# Fitting a minibinder to a Rhodoblastus cyclic nucleotide-binding domain-containing protein

How can a binder cover greasy side chains while accommodating the charges beside them? The target, a cyclic nucleotide-binding domain-containing protein from Rhodoblastus, poses this problem with a largely helical site where leucine, isoleucine and phenylalanine lie among arginines and glutamates.

Target sequence: MSLESDVKALARLPIFSAFEPEALKLIAFAAEPVKFGAGDVLFRNGEVSDAGFLILSGSIMLDLGHGTMDNGKIVGPGALIGELALLAPTVHPSTAIARENATTLKLPRSLIRRVLEEFPESARRAREALRQEIEKFGDELDKARRAL

Starting binder, 93 residues: DDEEKRLRLFKKAMEKFDKLAEPSLKRLKRRILRENPGIDEEELQKRLEPVMKIFREWFKAYIELNLLSDGDDIEEEADDMLRPITEFFLDTD

Co-folded model of the target and the binder:
């Protein structure tokens, strides 16, 4: 996959929408492509995350239950698994298992931190975007209430 | 050093979040149950808990980004970093 294609895929993700183009190019250039075979585990529930994964091809099952095979959610190309792990240590709420051969772009938190240190305006824009998401938290609580 | 200072401020921010979140969630649950008496309290808790966990992770990311800024006055800026959660939890009532 080309660098230009990877930059476009990153730019479509909400977390990166505030990033300057040169910051996205650096992320795309330095990110690690990682392939998974069917049945491979990307990460396990309860593990501390240090990276997110952008799915480029294939599909991943997110298993939220304790070993039950019927409760997984399937995500495919364009999805970012572990979005918040890019910015802060998080605990994976699910086990991620490749359902088929999958190609991903691994985005380590250390890479994102280094890019934001080199691009202070992108960091400033990302902070404002996160502030706005925090202010919208009430809407998420209302959605959870209404789903009852 | 600066890394130790950043870690201390991060821990302080997360402690304040945790201190505010539990009482606010209780107040929100109480209001919802009062307005919707047919809702099972245990089921409501199961619905709200993941949302609060996600919010906590978003706040962690917000704090990490603020600590990356050039902050010779990081402690003075700590109260500003906490303002969004203070305002949110006070407005949840």
């Amino acid at each position: 996959m080309s660098l230009e294609s990877d930059v476009k895929a990153l730019a479509r993700l909400p977390i990166f929408s505030a990033f300057e183009p040169e910051a996205l190019k650096l992320i795309a250039f330095a990110a690690e492509p990682v392939k998974f075979g069917a049945g491979d585990v990307l990460f396990r529930n309860g593990e501390v995350s240090d990276a997110g994964f952008l799915i480029l091809s294939g599909s991943i099952m997110l298993d939220l239950g304790h070993g039950t095979m019927d409760n997984g959610k399937i995500v495919g190309p364009g999805a970012l698994i572990g979005e918040l792990a890019l910015l802060a240590p998080t605990v994976h709420p699910s086990t991620a298992i490749a359902r088929e051969n999958a190609t991903t772009l691994k985005l380590p938190r250390s890479l994102i931190r280094r890019v934001l240190e080199e691009f202070p305006e992108s960091a400033r824009r990302a902070r404002e975007a996160l502030r706005q998401e925090i202010e919208k938290f009430g809407d998420e609580l209302d959605k959870a209430r209404r789903a009852l | 050093d600066d890394e130790e200072k950043r870690l201390r401020l991060f821990k302080k921010a997360m402690e304040k979040f945790d201190k505010l979140a539990e009482p606010s969630l209780k107040r929100l649950k109480r209001r919802i149950l009062r307005e919707n008496p047919g809702i099972d309290e245990e089921e409501l808790q199961k619905r709200l808990e993941p949302v609060m966990k996600i919010f906590r992770e978003w706040f962690k990311a917000y704090i990490e980004l603020n600590l990356l800024s050039d902050g010779d006055d990081i402690e003075e800026e700590a109260d500003d970093m906490l303002r969004p959660i203070t305002e949110f939890f006070l407005d949840t009532d």

Nothing here is measured at the bench; all structures and effects on binding are computed predictions.

The binder's second helix supplies most of the starting interface, with help from the first and third. Each variant is built on the best design so far, called the reference, and compared with it. Target residues are labelled as such; all others belong to the binder.

## E57D

In terms of binding, is the E57D variant an improvement or a regression over the starting design?

Prediction: Neither; it performs on par. In helix 2, E57 grazes target L84, P89 and T90. The shorter aspartate keeps the negative charge and settles against target T90, apparently too small a change to matter. The swap is not kept.

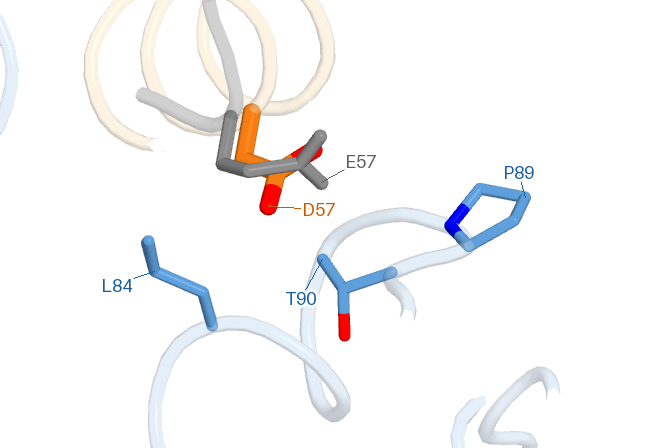
E57D beside target L84, P89 and T90, with the old side chain gray, the new one orange and target residues blue. Here and below, any dashes link polar atoms that lie close in one sampled model; the text counts only contacts that most of the models share.

## P84F, E87A and F88S

Would this variant bind the target better or worse than the reference?

Prediction: Better, and it becomes the reference. In helix 3, P84 only brushes target I134, whereas F84 rests on target E135 and G138. Serine at 88 gives up phenylalanine's packing against target G138 and L141, and position 87 has no lasting contact either way.

In effect, an aromatic ring moves one helical turn. The pose shifts too, bringing F55 onto target G138 and taking L44 and R47 off target L148. The new seating may explain the gain, but no single swap can be credited.

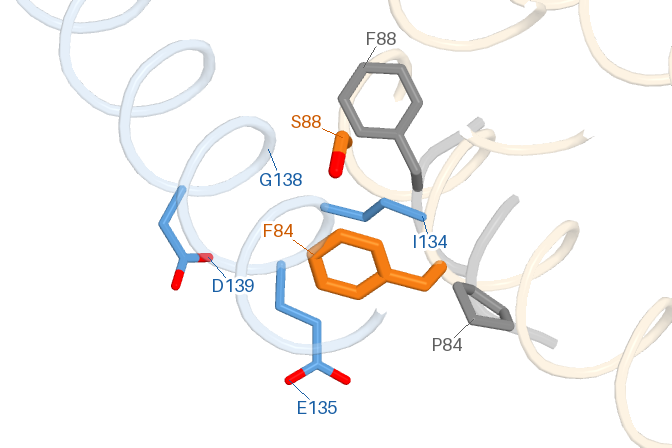
P84F and F88S near target I134, E135, G138 and D139, with the old binder laid onto the new pose.

## W58M

If W58M went into the binder, would the complex be more or less stable?

Prediction: More stable, so the swap is kept. In helix 2, W58 lies against target L84, L130, E133, I134 and F137. Methionine retains target E133, I134 and F137, while Y62 and E77 lose polar links to target R131. Lost contacts hardly explain a gain; perhaps a flexible nonpolar chain fits this patch more comfortably than a rigid indole.

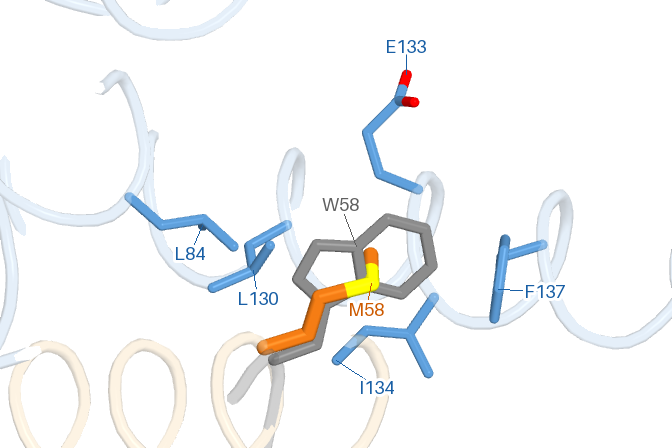
W58M among target L84, L130, E133, I134 and F137.

## G71L and L90V

Is binding impaired by G71L with L90V?

Prediction: No, it is preserved. Both loop positions begin with only glancing contact. L71 now leans on target R127, and the V90 backbone hydrogen-bonds to target R145. However, S69 loses its hydrogen bond to target R127, possibly offsetting those gains. The reference stands.

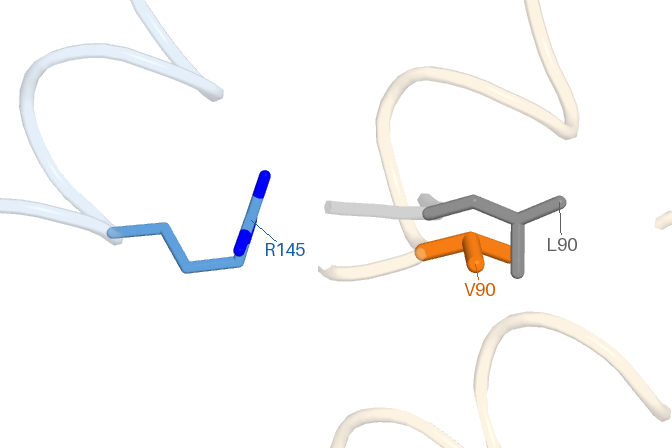
L90V beside target R145.

## K53A

For binding, is K53A an improvement or a regression?

Prediction: Neither; it matches the reference and is set aside. K53, in helix 2, skims target V91, H92 and P93, while alanine makes no steady contact. The lysine seems to contribute little in this design.

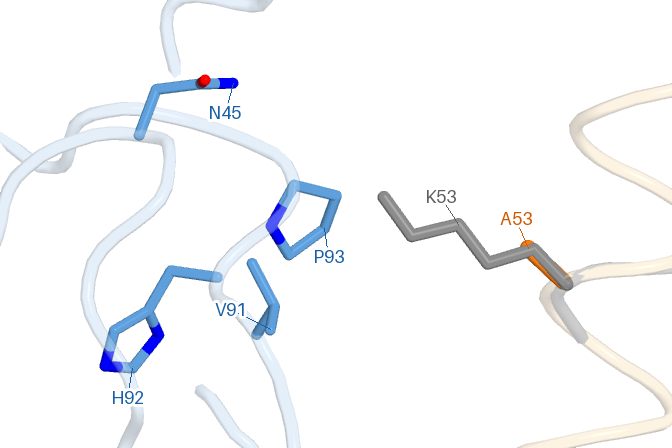
K53A near target N45, V91, H92 and P93.

## F55M, D70M and L90F

Would these swaps make the binder hold the target better or worse?

Prediction: Worse, so they are dropped. In helix 2, F55 spans target F137, G138 and L141, but methionine reaches only target F137. In the loops, position 70 stays clear of the target and F90 loses leucine's faint touch on target R145. Reduced coverage of the nonpolar patch is a plausible cause, though F55M is never tested alone.

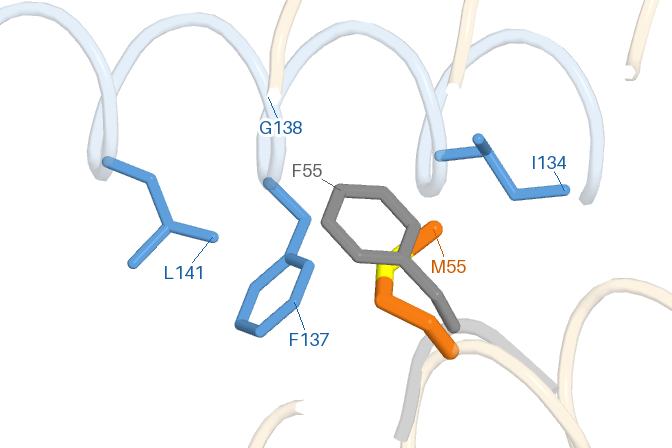
F55M facing target I134, F137, G138 and L141.

## E3F, I32P and L90T

With these swaps in the binder, would the complex be more or less stable?

Prediction: About equally stable, leaving the reference unchanged. In helix 1, F3 loses glutamate's slight contact with target R113, and P32 loses isoleucine's packing against target L148. Loop position 90 still just grazes target R145. Proline usually disrupts helices, but new contacts, including R31 against target R146, may compensate.

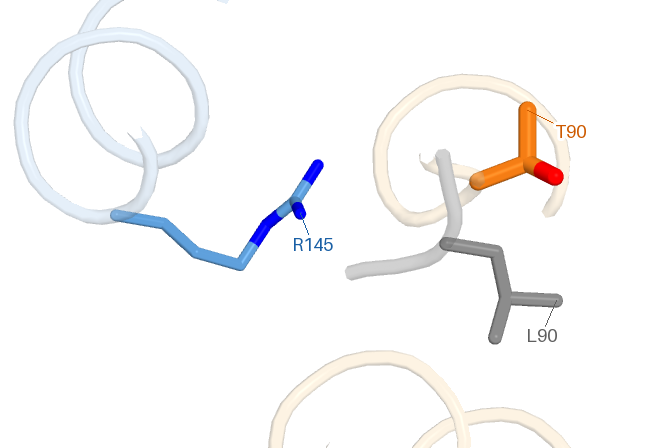
L90T beside target R145.

## N36H, Y62E and M81Y

Is binding impaired by N36H, Y62E and M81Y together?

Prediction: Yes, severely, and the variant is discarded. Y62, in helix 2, lies across target R127, R131 and I134. Glutamate forms salt bridges with both arginines but leaves the isoleucine. In helix 3, Y81 keeps methionine's contact with target I134 and loses target R131. Loop position 36, previously free, now touches target L148 and hydrogen-bonds to its backbone.

The new polar bonds may fail to repay the lost packing and the cost of stripping water from a carboxylate, although the swaps cannot be judged separately.

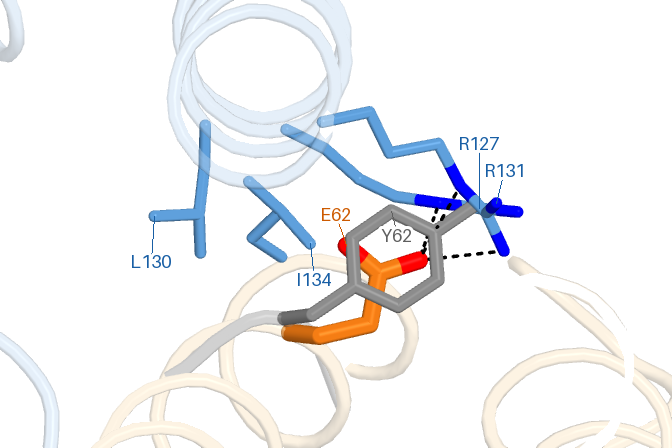
Y62E among target R127, L130, R131 and I134.

## I54T, L68I and I85M

Is this variant an improvement or a regression in binding?

Prediction: Neither; it is on par and is not adopted. In helix 2, position 54 still meets target F137, while I68 adds target R113 and E117 to leucine's contact with target L116. Position 85, in helix 3, stays on target I134. Each position keeps its original partner, which may explain the tolerance.

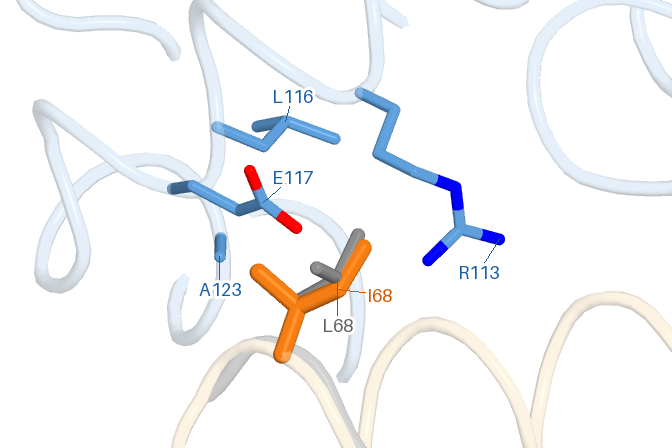
L68I near target R113, L116, E117 and A123.

## E57D and E64T

Would the E57D and E64T variant bind better or worse than the reference?

Prediction: Better, and both helix 2 swaps carry forward. Position 57 stays against target T90. E64 touches target A88 and forms a salt bridge with target R113; threonine instead hydrogen-bonds to the backbone of target L87, while E3 pairs with the arginine.

A short hydroxyl side chain may suit this spot better than a long charged one. The earlier neutral result for E57D points toward E64T, but comes from a different reference.

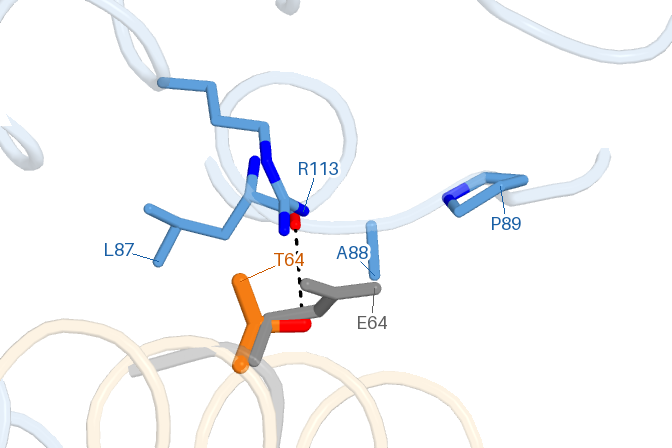
E64T beside target L87, A88, P89 and R113.

## N66V, S69T and T92N

If these swaps went in, would the complex gain or lose stability?

Prediction: It stays about as stable, and the reference holds. In helix 2, V66 still touches target R127 but lacks asparagine's hydrogen bond. T69 preserves serine's hydrogen bond to that arginine and its contact with target A123, while losing target R124. Loop position 92 remains unengaged. The conserved hydroxyl may help limit the change.

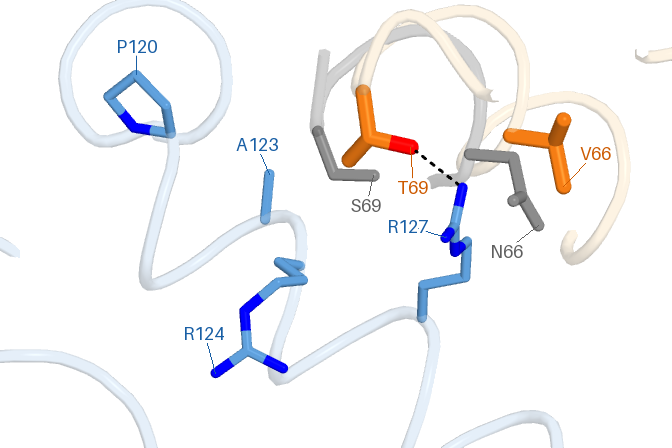
S69T and N66V near target P120, A123, R124 and R127.

## S88T

Does S88T impair binding?

Prediction: No, binding is preserved, though the swap is not kept. In helix 3, threonine's extra methyl group turns serine's light touch on target G138 and L141 into steady packing. The added contact brings no evident benefit.

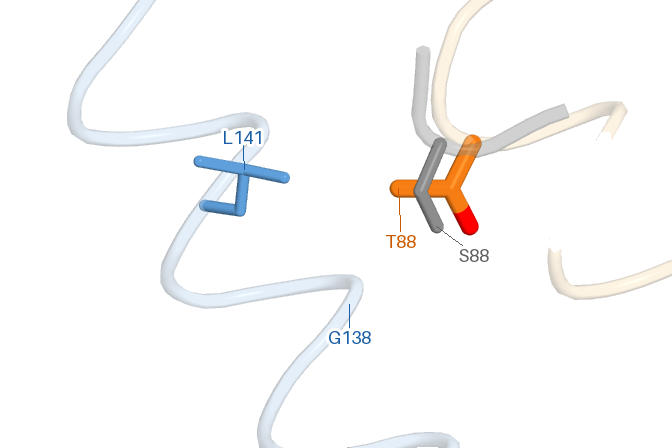
S88T facing target G138 and L141.

## N66F

In binding terms, is N66F an improvement or a regression?

Prediction: Neither; it is level with the reference, so asparagine stays. The ring lies against target R127 without the amide's hydrogen bond. As with valine, that bond appears dispensable, or replaceable by nonpolar contact.

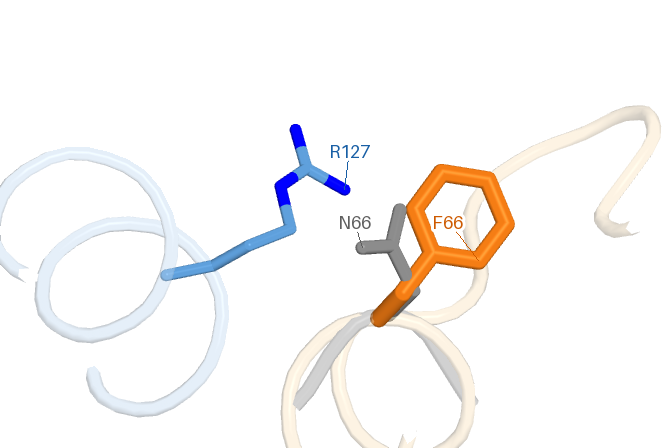
N66F beside target R127.

## L28W, L68F and T92R

Would this variant bind the target better or worse?

Prediction: Worse than the reference, which remains in place. W28, in helix 1, meets target R145 just as leucine does. F68 adds target E117 to the existing contacts with target R113 and L116. Loop position 92, formerly free, now brushes target R145 and R146.

Elsewhere, M58, S69 and I85 lose contact with target L84, A123 and I134, respectively. Bulkier rings may unseat the binder, or the arginines may repel each other; this variant cannot distinguish the causes.

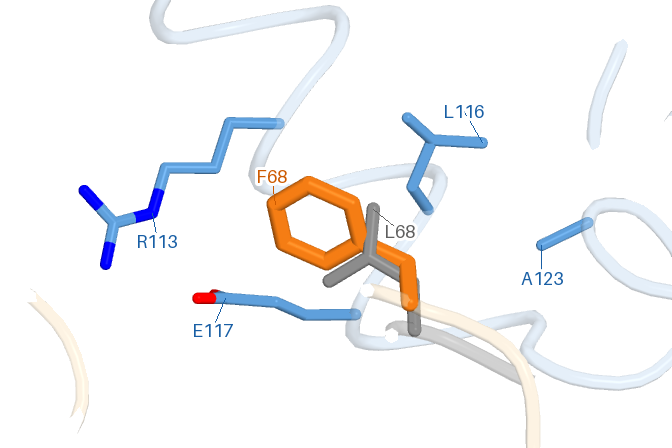
L68F near target R113, L116, E117 and A123.

## N66D

If N66D went into the binder, would the complex be more or less stable?

Prediction: More stable, and the swap is kept. Aspartate retains asparagine's packing against target R127 and replaces the neutral hydrogen bond with a salt bridge. Nearby, Y62 gains contact with target L130, and D70 with target P120. Since neither the valine nor the phenylalanine variant improves on asparagine, complementary charge is the likeliest explanation.

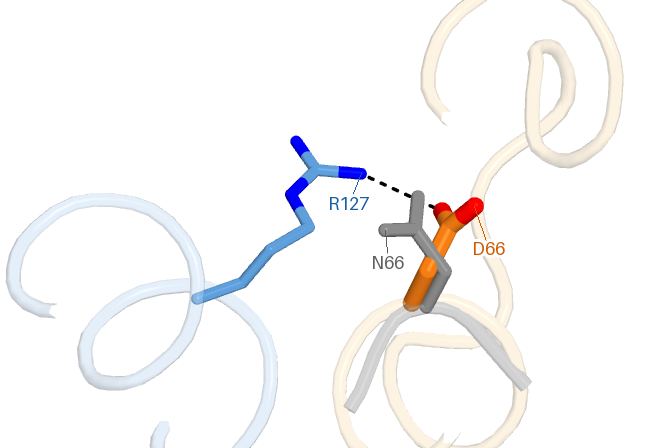
N66D beside target R127.

## What this target wants from a binder

The best design combines E57D, W58M, E64T, N66D, P84F, E87A and F88S. It is predicted to bind far better than the starting design, with a confidently modelled interface.

Final sequence: DDEEKRLRLFKKAMEKFDKLAEPSLKRLKRRILRENPGIDEEELQKRLEPVMKIFRDMFKAYITLDLLSDGDDIEEEADDMLRFITASFLDTD

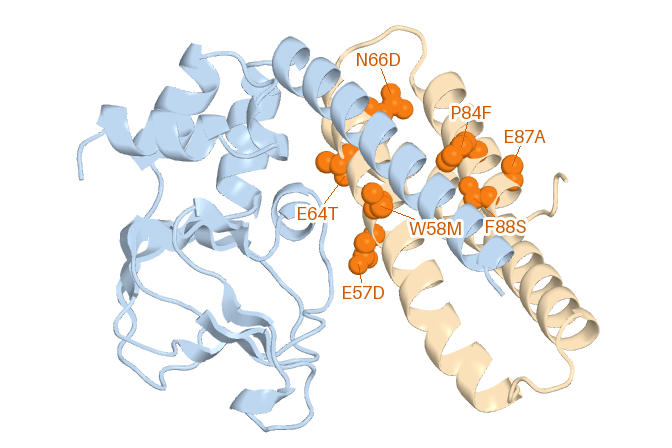
The whole final complex, with the target pale blue, the binder pale orange and side chains that differ from the start as orange spheres.

The predictions favor a largely nonpolar face on helix 2. V51 and F55 cover target F137 and L141, a flexible M58 meets target L84 and I134, and A61 and L65 cover target L87. Aromatic Y62 spans target L130, I134 and the neighboring arginines. From helix 3, M81, F84 and I85 close around target I134.

Beside this core, they favor short polar side chains with specific partners: threonine at 64 for the backbone of target L87, and aspartate at 66 for target R127.

They disfavor variants that replace the rings at 55 or 62, especially with an acid at 62, or that combine bulk at 28 and 68 with arginine at 92, though each warning rests on grouped swaps. Extra peripheral contacts often leave predicted binding unchanged, so the modelled priority is to preserve the central packing and then match the polar groups around it.